The target is 5-carboxymethyl-2-hydroxymuconate isomerase from Acinetobacter.

Target sequence: MPQMIVEYSDNIRNLQKQQLLLDLNQALFATGLVDYPKNIKSRIRENHDFLIGFGEDAQAYIHVHIYILTGRNAAEKKQIADALSDALTAFKAYQAKDVEIQLCVELTEMPLQDYRKVSIRF

Starting nanobody, numbered sequentially along the chain: EVQLVESGGGLVRAGGSLRLSCAASLRSSSLNIPIMGWFRQDPGKEREFVAAIIWSNGITSYPDSVKGRFTISKDNARNAVYLQMNNLKPEDTAVYYCAVLVYDPARPDYYMYWGQGTQVTVSS

The two are predicted to dock like this:
């Protein structure tokens, strides 16, 4: 672990999904708080059915949810969230016009005792 | 596979500045560097992250303890990173290690390589 789930509204066009995931994974590893790059698993979802507020204004979002194991202090968690927010803000490889885009990062901890990982080779 | 050459350490008074250098020599052109950076360690303590730079886009990362005082930069042609350390404090006294993350496609995995360390001493 860590895990990342990225979701974005489909009124953001031509979003370079693999580049965004790479930028986020590298930003996370560059915090020095992740021991091994392959522990980071990220995925991205396009949302076709979304609503922001009451639907009155042209709105969009890119939302990053980062899941980490417990054991980090508040400063370390802040460093992770800030690094991902900075990377998300710097990422411009998409098309959106006449829309406000909300860029969100959300961090959730989970207990180690509730996590299982096994590696299998084929 | 990878050799790191560090330089620039020494003795400096509190409030002073030092610039550390580290160059990576890759023994194969197929080796890839995604991230390079610096750690430091006091005797008897765990190694502390200091700075990193993402090779492809130049984005940098620092802990709060050095943010605003330390700056990492890179030289792509030399496979080198530099650490500019300003407004040094006695608490910054440590051995500073250059580190490089390398992907090797021939032994497919990521490998972390470390320099031998350079002493930085900040006197009151």
């Amino acid at each position: 672990m860590p895990q990342m789930i990225v979701e974005y509204s489909d009124n953001i066009r031509n979003l370079q999904k693999q580049q965004l995931l790479l930028d986020l994974n590298q930003a996370l590893f560059a915090t020095g708080l992740v021991d091994y790059p392959k522990n980071i698993k990220s995925r991205i979802r396009e949302n076709h059915d979304f609503l922001i507020g009451f639907g009155e204004d042209a709105q969009a979002y890119i939302h990053v949810h980062i899941y980490i194991l417990t054991g980090r202090n508040a400063a370390e968690k802040k460093q992770i969230a800030d690094a991902l927010s900075d990377a998300l803000t710097a990422f411009k490889a998409y098309q959106a016009k006449d829309v406000e885009i909300q860029l969100c990062v959300e961090l959730t901890e989970m207990p180690l005792q509730d996590y299982r990982k096994v590696s299998i080779r084929f | 596979e990878v050799q790191l050459v560090e330089s620039g350490g020494g003795l400096v008074r509190a409030g002073g500045s030092l610039r550390l250098s580290c160059a990576a020599s890759l023994r194969s052109s197929s080796l890839n560097i995604p991230i390079m950076g610096w750690f430091r360690q006091d005797p008897g303590k765990e190694r502390e992250f200091v700075a990193a730079i993402i090779w492809s886009n130049g984005i940098t990362s620092y802990p709060d303890s050095v943010k605003g005082r330390f700056t990492i930069s890179k030289d792509n042609a030399r496979n080198a990173v530099y650490l500019q350390m300003n407004n040094l404090k006695p608490e910054d006294t440590a051995v500073y290690y250059c580190a490089v993350l390398v992907y090797d496609p021939a032994r497919p995995d990521y490998y972390m390589y470390w320099g031998q360390g350079t002493q930085v001493t900040v006197s009151s």

All structures and binding outcomes here come from computation, not measurement.

## Mutant 1: Ile54Thr

The starting nanobody is our running best. Its Ile54, in CDR2, rests against Gln26, Ala27 and Ala30 on a target helix, and the edit makes it threonine. From what the model says, Ile54Thr likely diminishes binding greatly.

No reliable bound arrangement emerges. Threonine is smaller and carries a hydroxyl, so it probably covers the target's alanine methyl groups poorly.

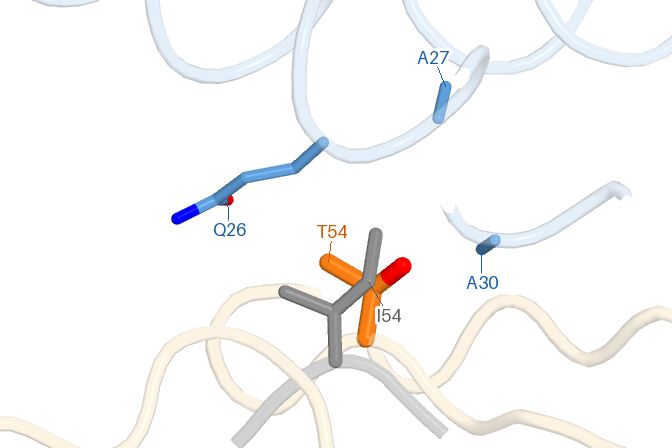
Ile54Thr, with the old side chain in gray, the new one in orange, and target Gln26, Ala27 and Ala30 in blue. The close-ups each come from a single predicted structure, whose polar contacts are dashed; a bond that most other predictions lack is treated as absent in the text.

## Mutant 2: Trp55Met and Ile59Met

Two CDR2 residues, Trp55 and Ile59, become methionine. Neither starts with a steady target contact. Carrying both edits, the binder is about unchanged in predicted binding relative to the running best, and the pair is not kept.

Met59 reaches target Asp86 and Ala87. Elsewhere, the backbone of binder Pro108 gains a hydrogen bond to target Lys38, while binder Asp109 stops packing against target Tyr36. The gains and losses may cancel.

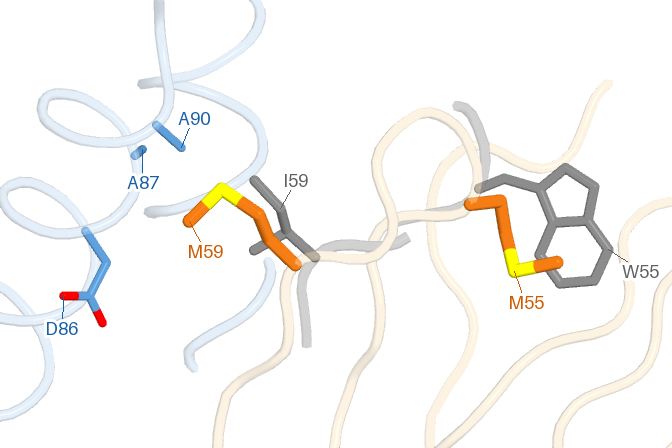
Trp55Met and Ile59Met, with target Asp86, Ala87 and Ala90.

## Mutant 3: Ile54Phe

An aromatic ring replaces binder Ile54, which lies against target Gln26, Ala27 and Ala30. The predicted effect of Ile54Phe on target engagement is a large reduction relative to the running best.

The model cannot place this binder with confidence. Phenylalanine is hydrophobic too, so the likely difficulty is fitting a broad, rigid ring against the helix.

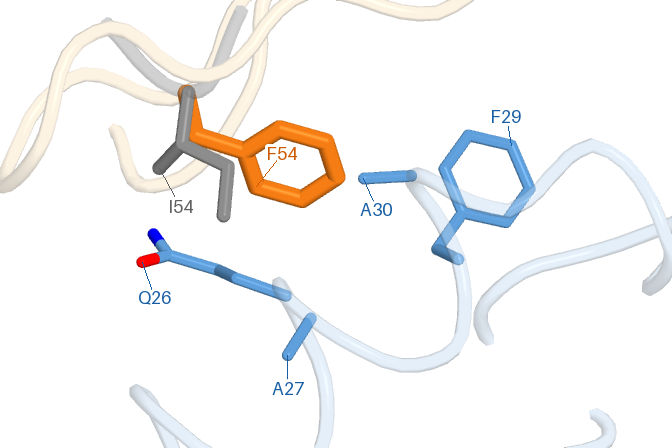
Ile54Phe, with target Gln26, Ala27, Phe29 and Ala30.

## Mutant 4: Ile54Val and Ile59Val

Each edit shortens a binder isoleucine by one carbon. Ile54 touches target Gln26, Ala27 and Ala30, whereas Ile59 has no regular partner. Here's what the pair does to this binder: it sharply lowers predicted affinity.

The complex is too uncertain to show contacts. Lost packing at position 54 is plausible, but this mutant cannot separate the two edits.

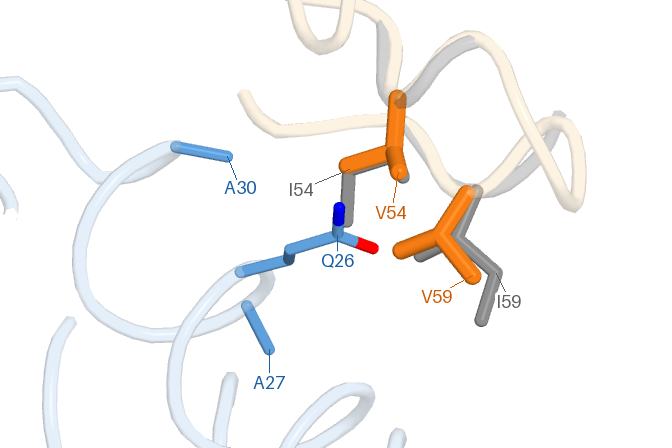
Ile54Val and Ile59Val laid onto the earlier design's pose, with target Gln26, Ala27 and Ala30.

## Mutant 5: Ile54Leu and Leu101Phe

Ile54Leu moves a side-chain branch beside target Gln26, Ala27 and Ala30. Leu101Phe enlarges a CDR3 residue that sits against target Phe29 and Pro37. According to the model, these edits likely weaken binding a great deal.

No dependable binding mode appears. Both edits preserve hydrophobicity, which suggests that shape matters at one or both sites.

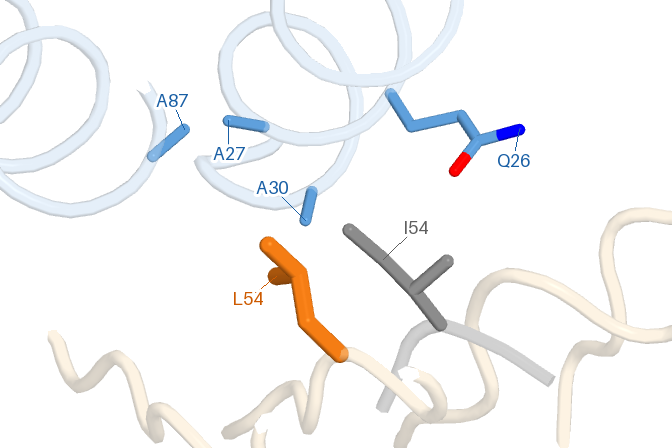
Ile54Leu, with target Gln26, Ala27, Ala30 and Ala87.

## Mutant 6: Ile59Met and Pro108Gln

Binder Ile59, which lacks a steady contact, becomes methionine. In CDR3, Pro108, which only grazes target Lys38, becomes glutamine. Carrying these edits, the binder is greatly improved in predicted binding and becomes the running best.

Met59 lies against Asp86, Ala87 and Ala90 on a second target helix, and the Gln108 backbone hydrogen-bonds to target Lys38. Methionine's long, flexible chain plausibly suits these alanines, while removing proline may let CDR3 settle. Neither edit can take sole credit: mutant 2 has Met59 and a similar backbone bond with no net gain.

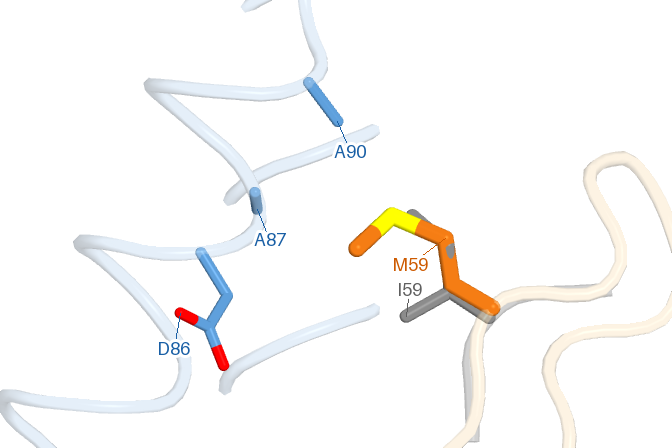
Ile59Met, with target Asp86, Ala87 and Ala90.

## Mutant 7: Ile54Val

In the new running best, Ile54 touches target Gln26 and Ala30, and this time valine is the only edit. The modelled effect of Ile54Val on target engagement is a steep drop.

Val54 keeps target Gln26 but no longer reaches Ala30. Even one carbon seems to matter for a close fit on this helix.

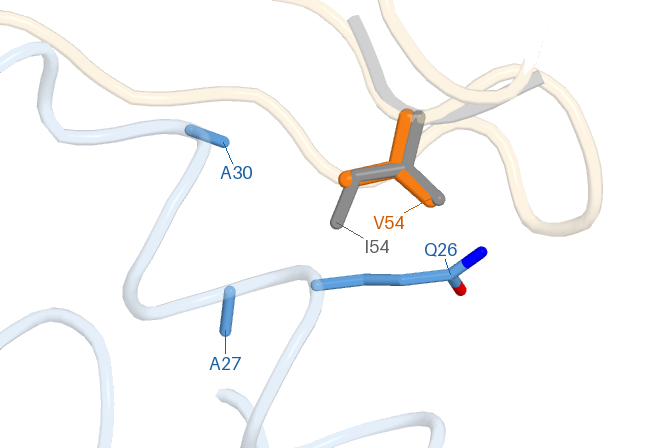
Ile54Val, with target Gln26, Ala27 and Ala30.

## Mutant 8: Asn57Val and Leu101Val

Valine replaces both Asn57 in CDR2, which brushes target Asp23, and Leu101 in CDR3, which contacts target Phe29 and Pro37. Here's what that does to the binder: it lowers expected affinity substantially.

The model finds no convincing placement. Valine may be too short to fill the space at position 101, although the loss of Asn57 could also contribute.

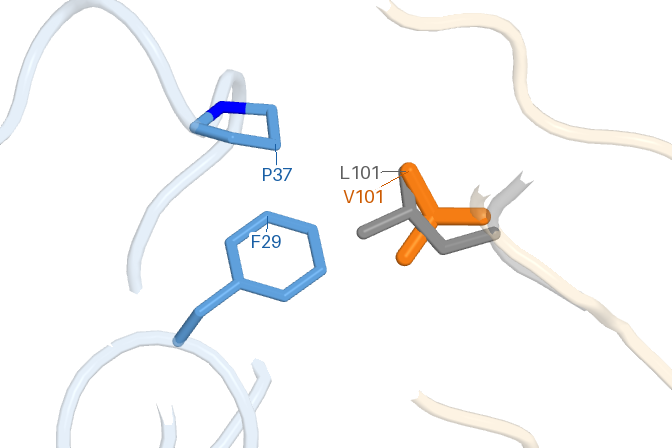
Leu101Val, with target Phe29 and Pro37.

## Mutant 9: Pro34Glu and Met59Asp

Both edits add negative charge. Pro34, in CDR1, lightly touches target Gln26, while binder Met59 covers target Asp86, Ala87 and Ala90. From what the model says, the pair likely diminishes binding severely.

Without a trustworthy complex, we can only infer why. Aspartate would bring a carboxylate near target Asp86 and remove nonpolar cover from the alanines. Pro34Glu might separately alter the shape of CDR1.

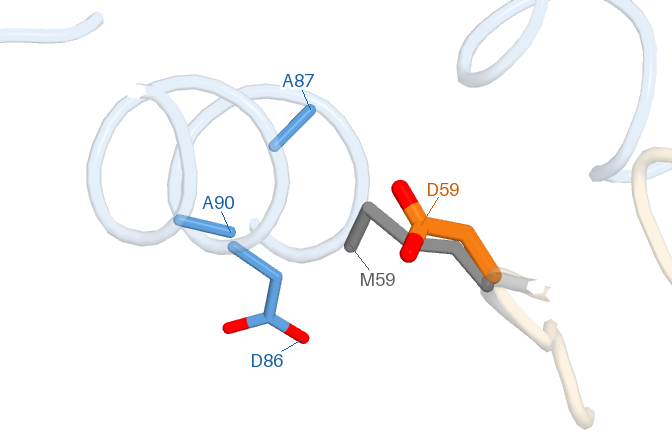
Met59Asp laid onto the earlier design's pose, with target Asp86, Ala87 and Ala90.

## Mutant 10: Leu101Met and Tyr110Trp

In CDR3, methionine replaces Leu101, which meets target Phe29 and Pro37, and tryptophan replaces Tyr110, which meets target Pro37 and Lys38. Carrying both, the binder is heavily impaired in computed binding relative to the running best.

Its position on the target is unresolved. Both original residues touch target Pro37, so added flexibility, added bulk or both may upset the fit there.

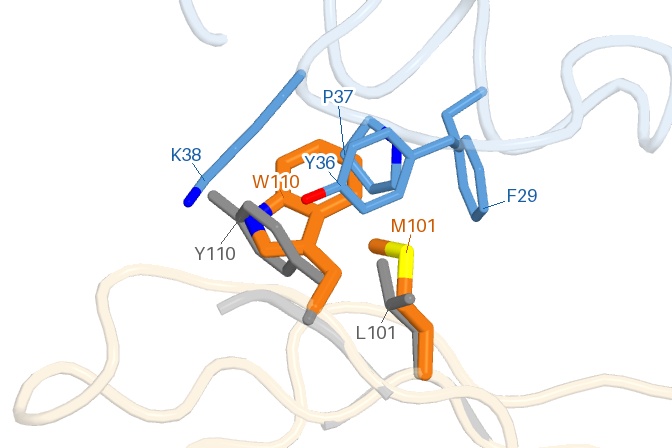
Leu101Met and Tyr110Trp laid onto the earlier design's pose, with target Phe29, Tyr36, Pro37 and Lys38.

## Mutant 11: Ser61Ala

Ser61, in CDR2, touches target Ala30 and hydrogen-bonds to its backbone. The edit removes the serine hydroxyl. The predicted effect of Ser61Ala is much weaker target engagement than in the running best.

Ala61 still touches target Ala30, but the hydrogen bond is gone. The likely problem is that alanine gives up an interaction and supplies nothing in its place.

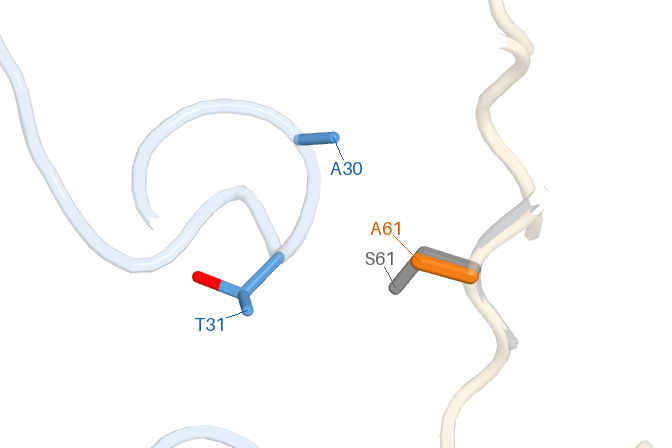
Ser61Ala, with target Ala30 and Thr31.

## Mutant 12: Ser61Tyr

The same serine, with its packing and hydrogen bond to target Ala30, now becomes tyrosine. Here's what Ser61Tyr does to this binder: it raises predicted affinity. It joins Met59 and Gln108 in the running best.

Tyr61 spans target Ala27, Ala30 and Ala83, bridging both helices. Small alanine side chains leave a nonpolar surface on which a ring can lie. That packing apparently outweighs losing the hydrogen bond, along with the contacts of binder Phe49 with target Gly32 and binder Met59 with target Ala87.

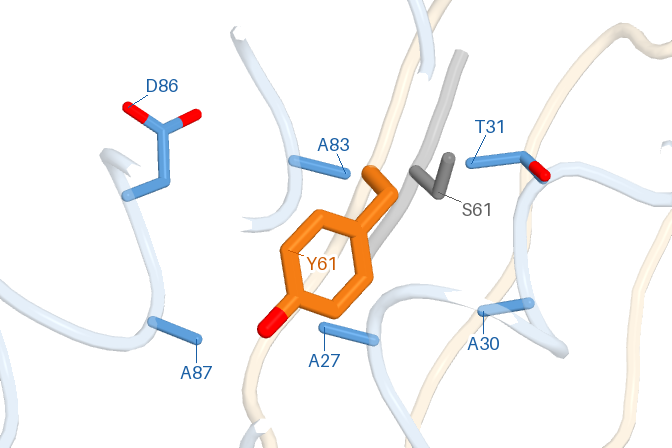
Ser61Tyr, with target Ala27, Ala30, Thr31, Ala83, Asp86 and Ala87.

## Mutant 13: Leu101Tyr

Binder Leu101, seated against target Phe29 and Pro37, becomes tyrosine. By the model's account, Leu101Tyr likely reduces binding by a wide margin.

Tyr101 keeps both partners, but other CDR3 contacts disappear. Gln108 loses its backbone bond to target Lys38, and Asp109 loses its hydrogen bond and packing with target Tyr36. The larger side chain probably displaces the loop, so an edit's cost can appear several residues away.

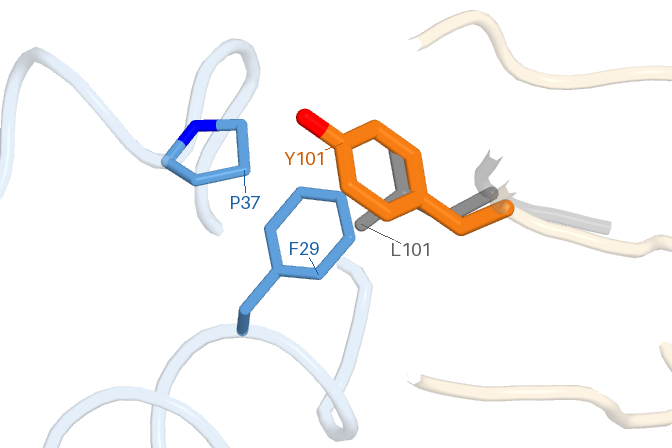
Leu101Tyr, with target Phe29 and Pro37.

## Mutant 14: Met59Ile

Binder Met59, now contacting only target Ala90, reverts to isoleucine. Carrying Met59Ile, the binder is impaired in predicted binding compared with the running best, so methionine stays.

Ile59 scarcely reaches target Ala90, and binder Tyr61 loses contact with target Ala30. This single edit supports a contribution from methionine itself, probably through its longer, unbranched chain.

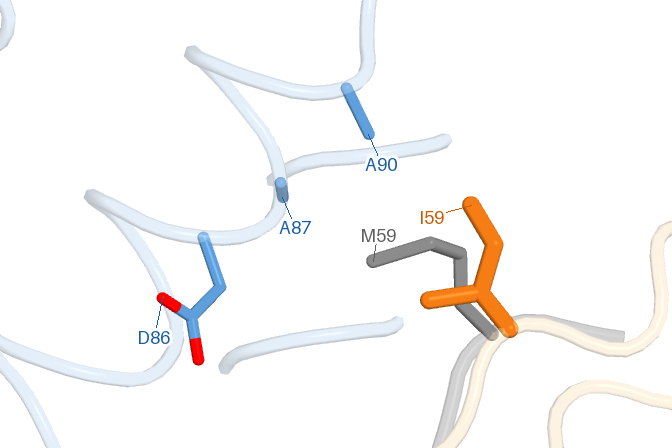
Met59Ile, with target Asp86, Ala87 and Ala90.

## Mutant 15: Tyr61Trp

Tryptophan replaces binder Tyr61, which lies across target Ala27, Ala30 and Ala83. The computed effect of Tyr61Trp on target engagement is a large decline from the running best.

Trp61 retains those partners and adds target Asp86 and Ala87, so the contacts alone do not explain the result. The larger ring may crowd the site or shield that aspartate from water.

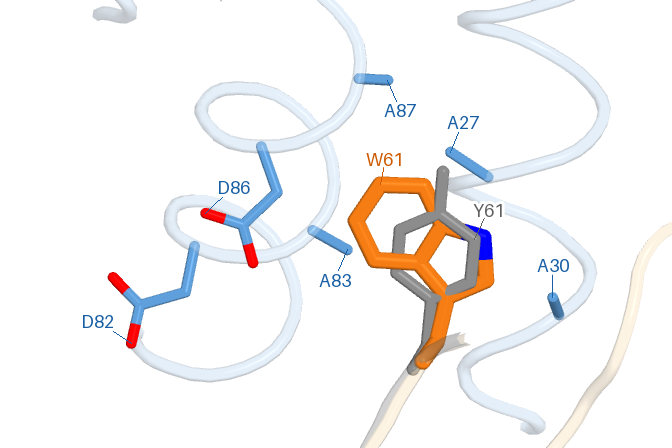
Tyr61Trp, with target Ala27, Ala30, Asp82, Ala83, Asp86 and Ala87.

## Mutant 16: Ile54Phe

Binder Ile54, which in the running best touches only target Gln26, becomes phenylalanine. Here's what Ile54Phe does in this setting: it lowers modelled affinity drastically.

As in mutant 3, no credible complex emerges. Although isoleucine now has fewer partners, its site apparently still cannot accommodate a ring.

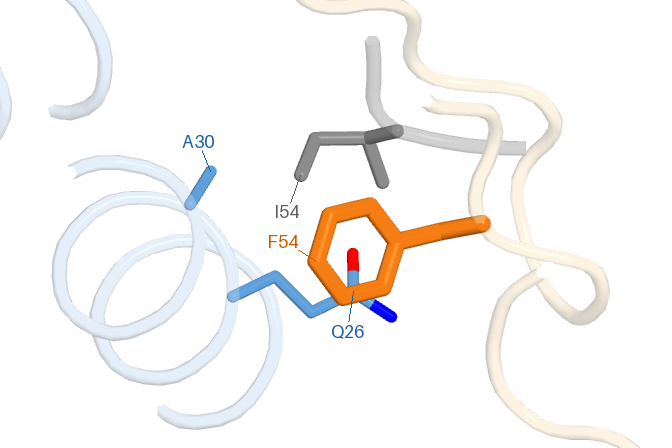
Ile54Phe, with target Gln26 and Ala30.

## The resulting design

The overall best is mutant 12, which carries Ile59Met, Ser61Tyr and Pro108Gln. Its interface is modelled with confidence, and it is predicted to bind far better than the starting nanobody.

Its sequence: EVQLVESGGGLVRAGGSLRLSCAASLRSSSLNIPIMGWFRQDPGKEREFVAAIIWSNGMTYYPDSVKGRFTISKDNARNAVYLQMNNLKPEDTAVYYCAVLVYDPARQDYYMYWGQGTQVTVSS

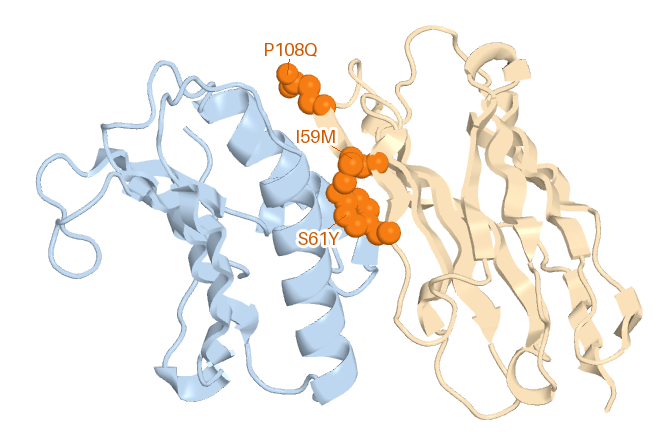
The whole final complex, with the target in pale blue, the binder in pale orange, and Ile59Met, Ser61Tyr and Pro108Gln as orange spheres.

## What this target wants

The predictions favor closely fitted, largely nonpolar side chains over the target's two alanine-bearing helices. In CDR2, that means isoleucine at 54 beside target Gln26, methionine at 59 reaching target Ala90, and tyrosine at 61 spanning target Ala27, Ala30 and Ala83. Binder Ile35, Phe49 and Ala52 also surround target Ala30, and binder Asp64 forms a salt bridge with target Lys78, though no edit tests these positions.

In CDR3, the predictions favor leucine at 101 against target Phe29 and Pro37, with Tyr110 against target Pro37 and Lys38. They also favor preserving the loop's polar contacts: the Gln108 backbone bond to target Lys38, and Asp109's hydrogen bond to target Tyr36 and salt bridge to Lys38.

Single edits argue against smaller or aromatic residues at binder position 54, isoleucine at 59, alanine or tryptophan at 61, and tyrosine at 101. Paired edits add less certain warnings against leucine at 54, acids at 34 and 59, other replacements at 101, and tryptophan at 110. Overall, predicted binding favors a matching shape over extra bulk or extra contacts.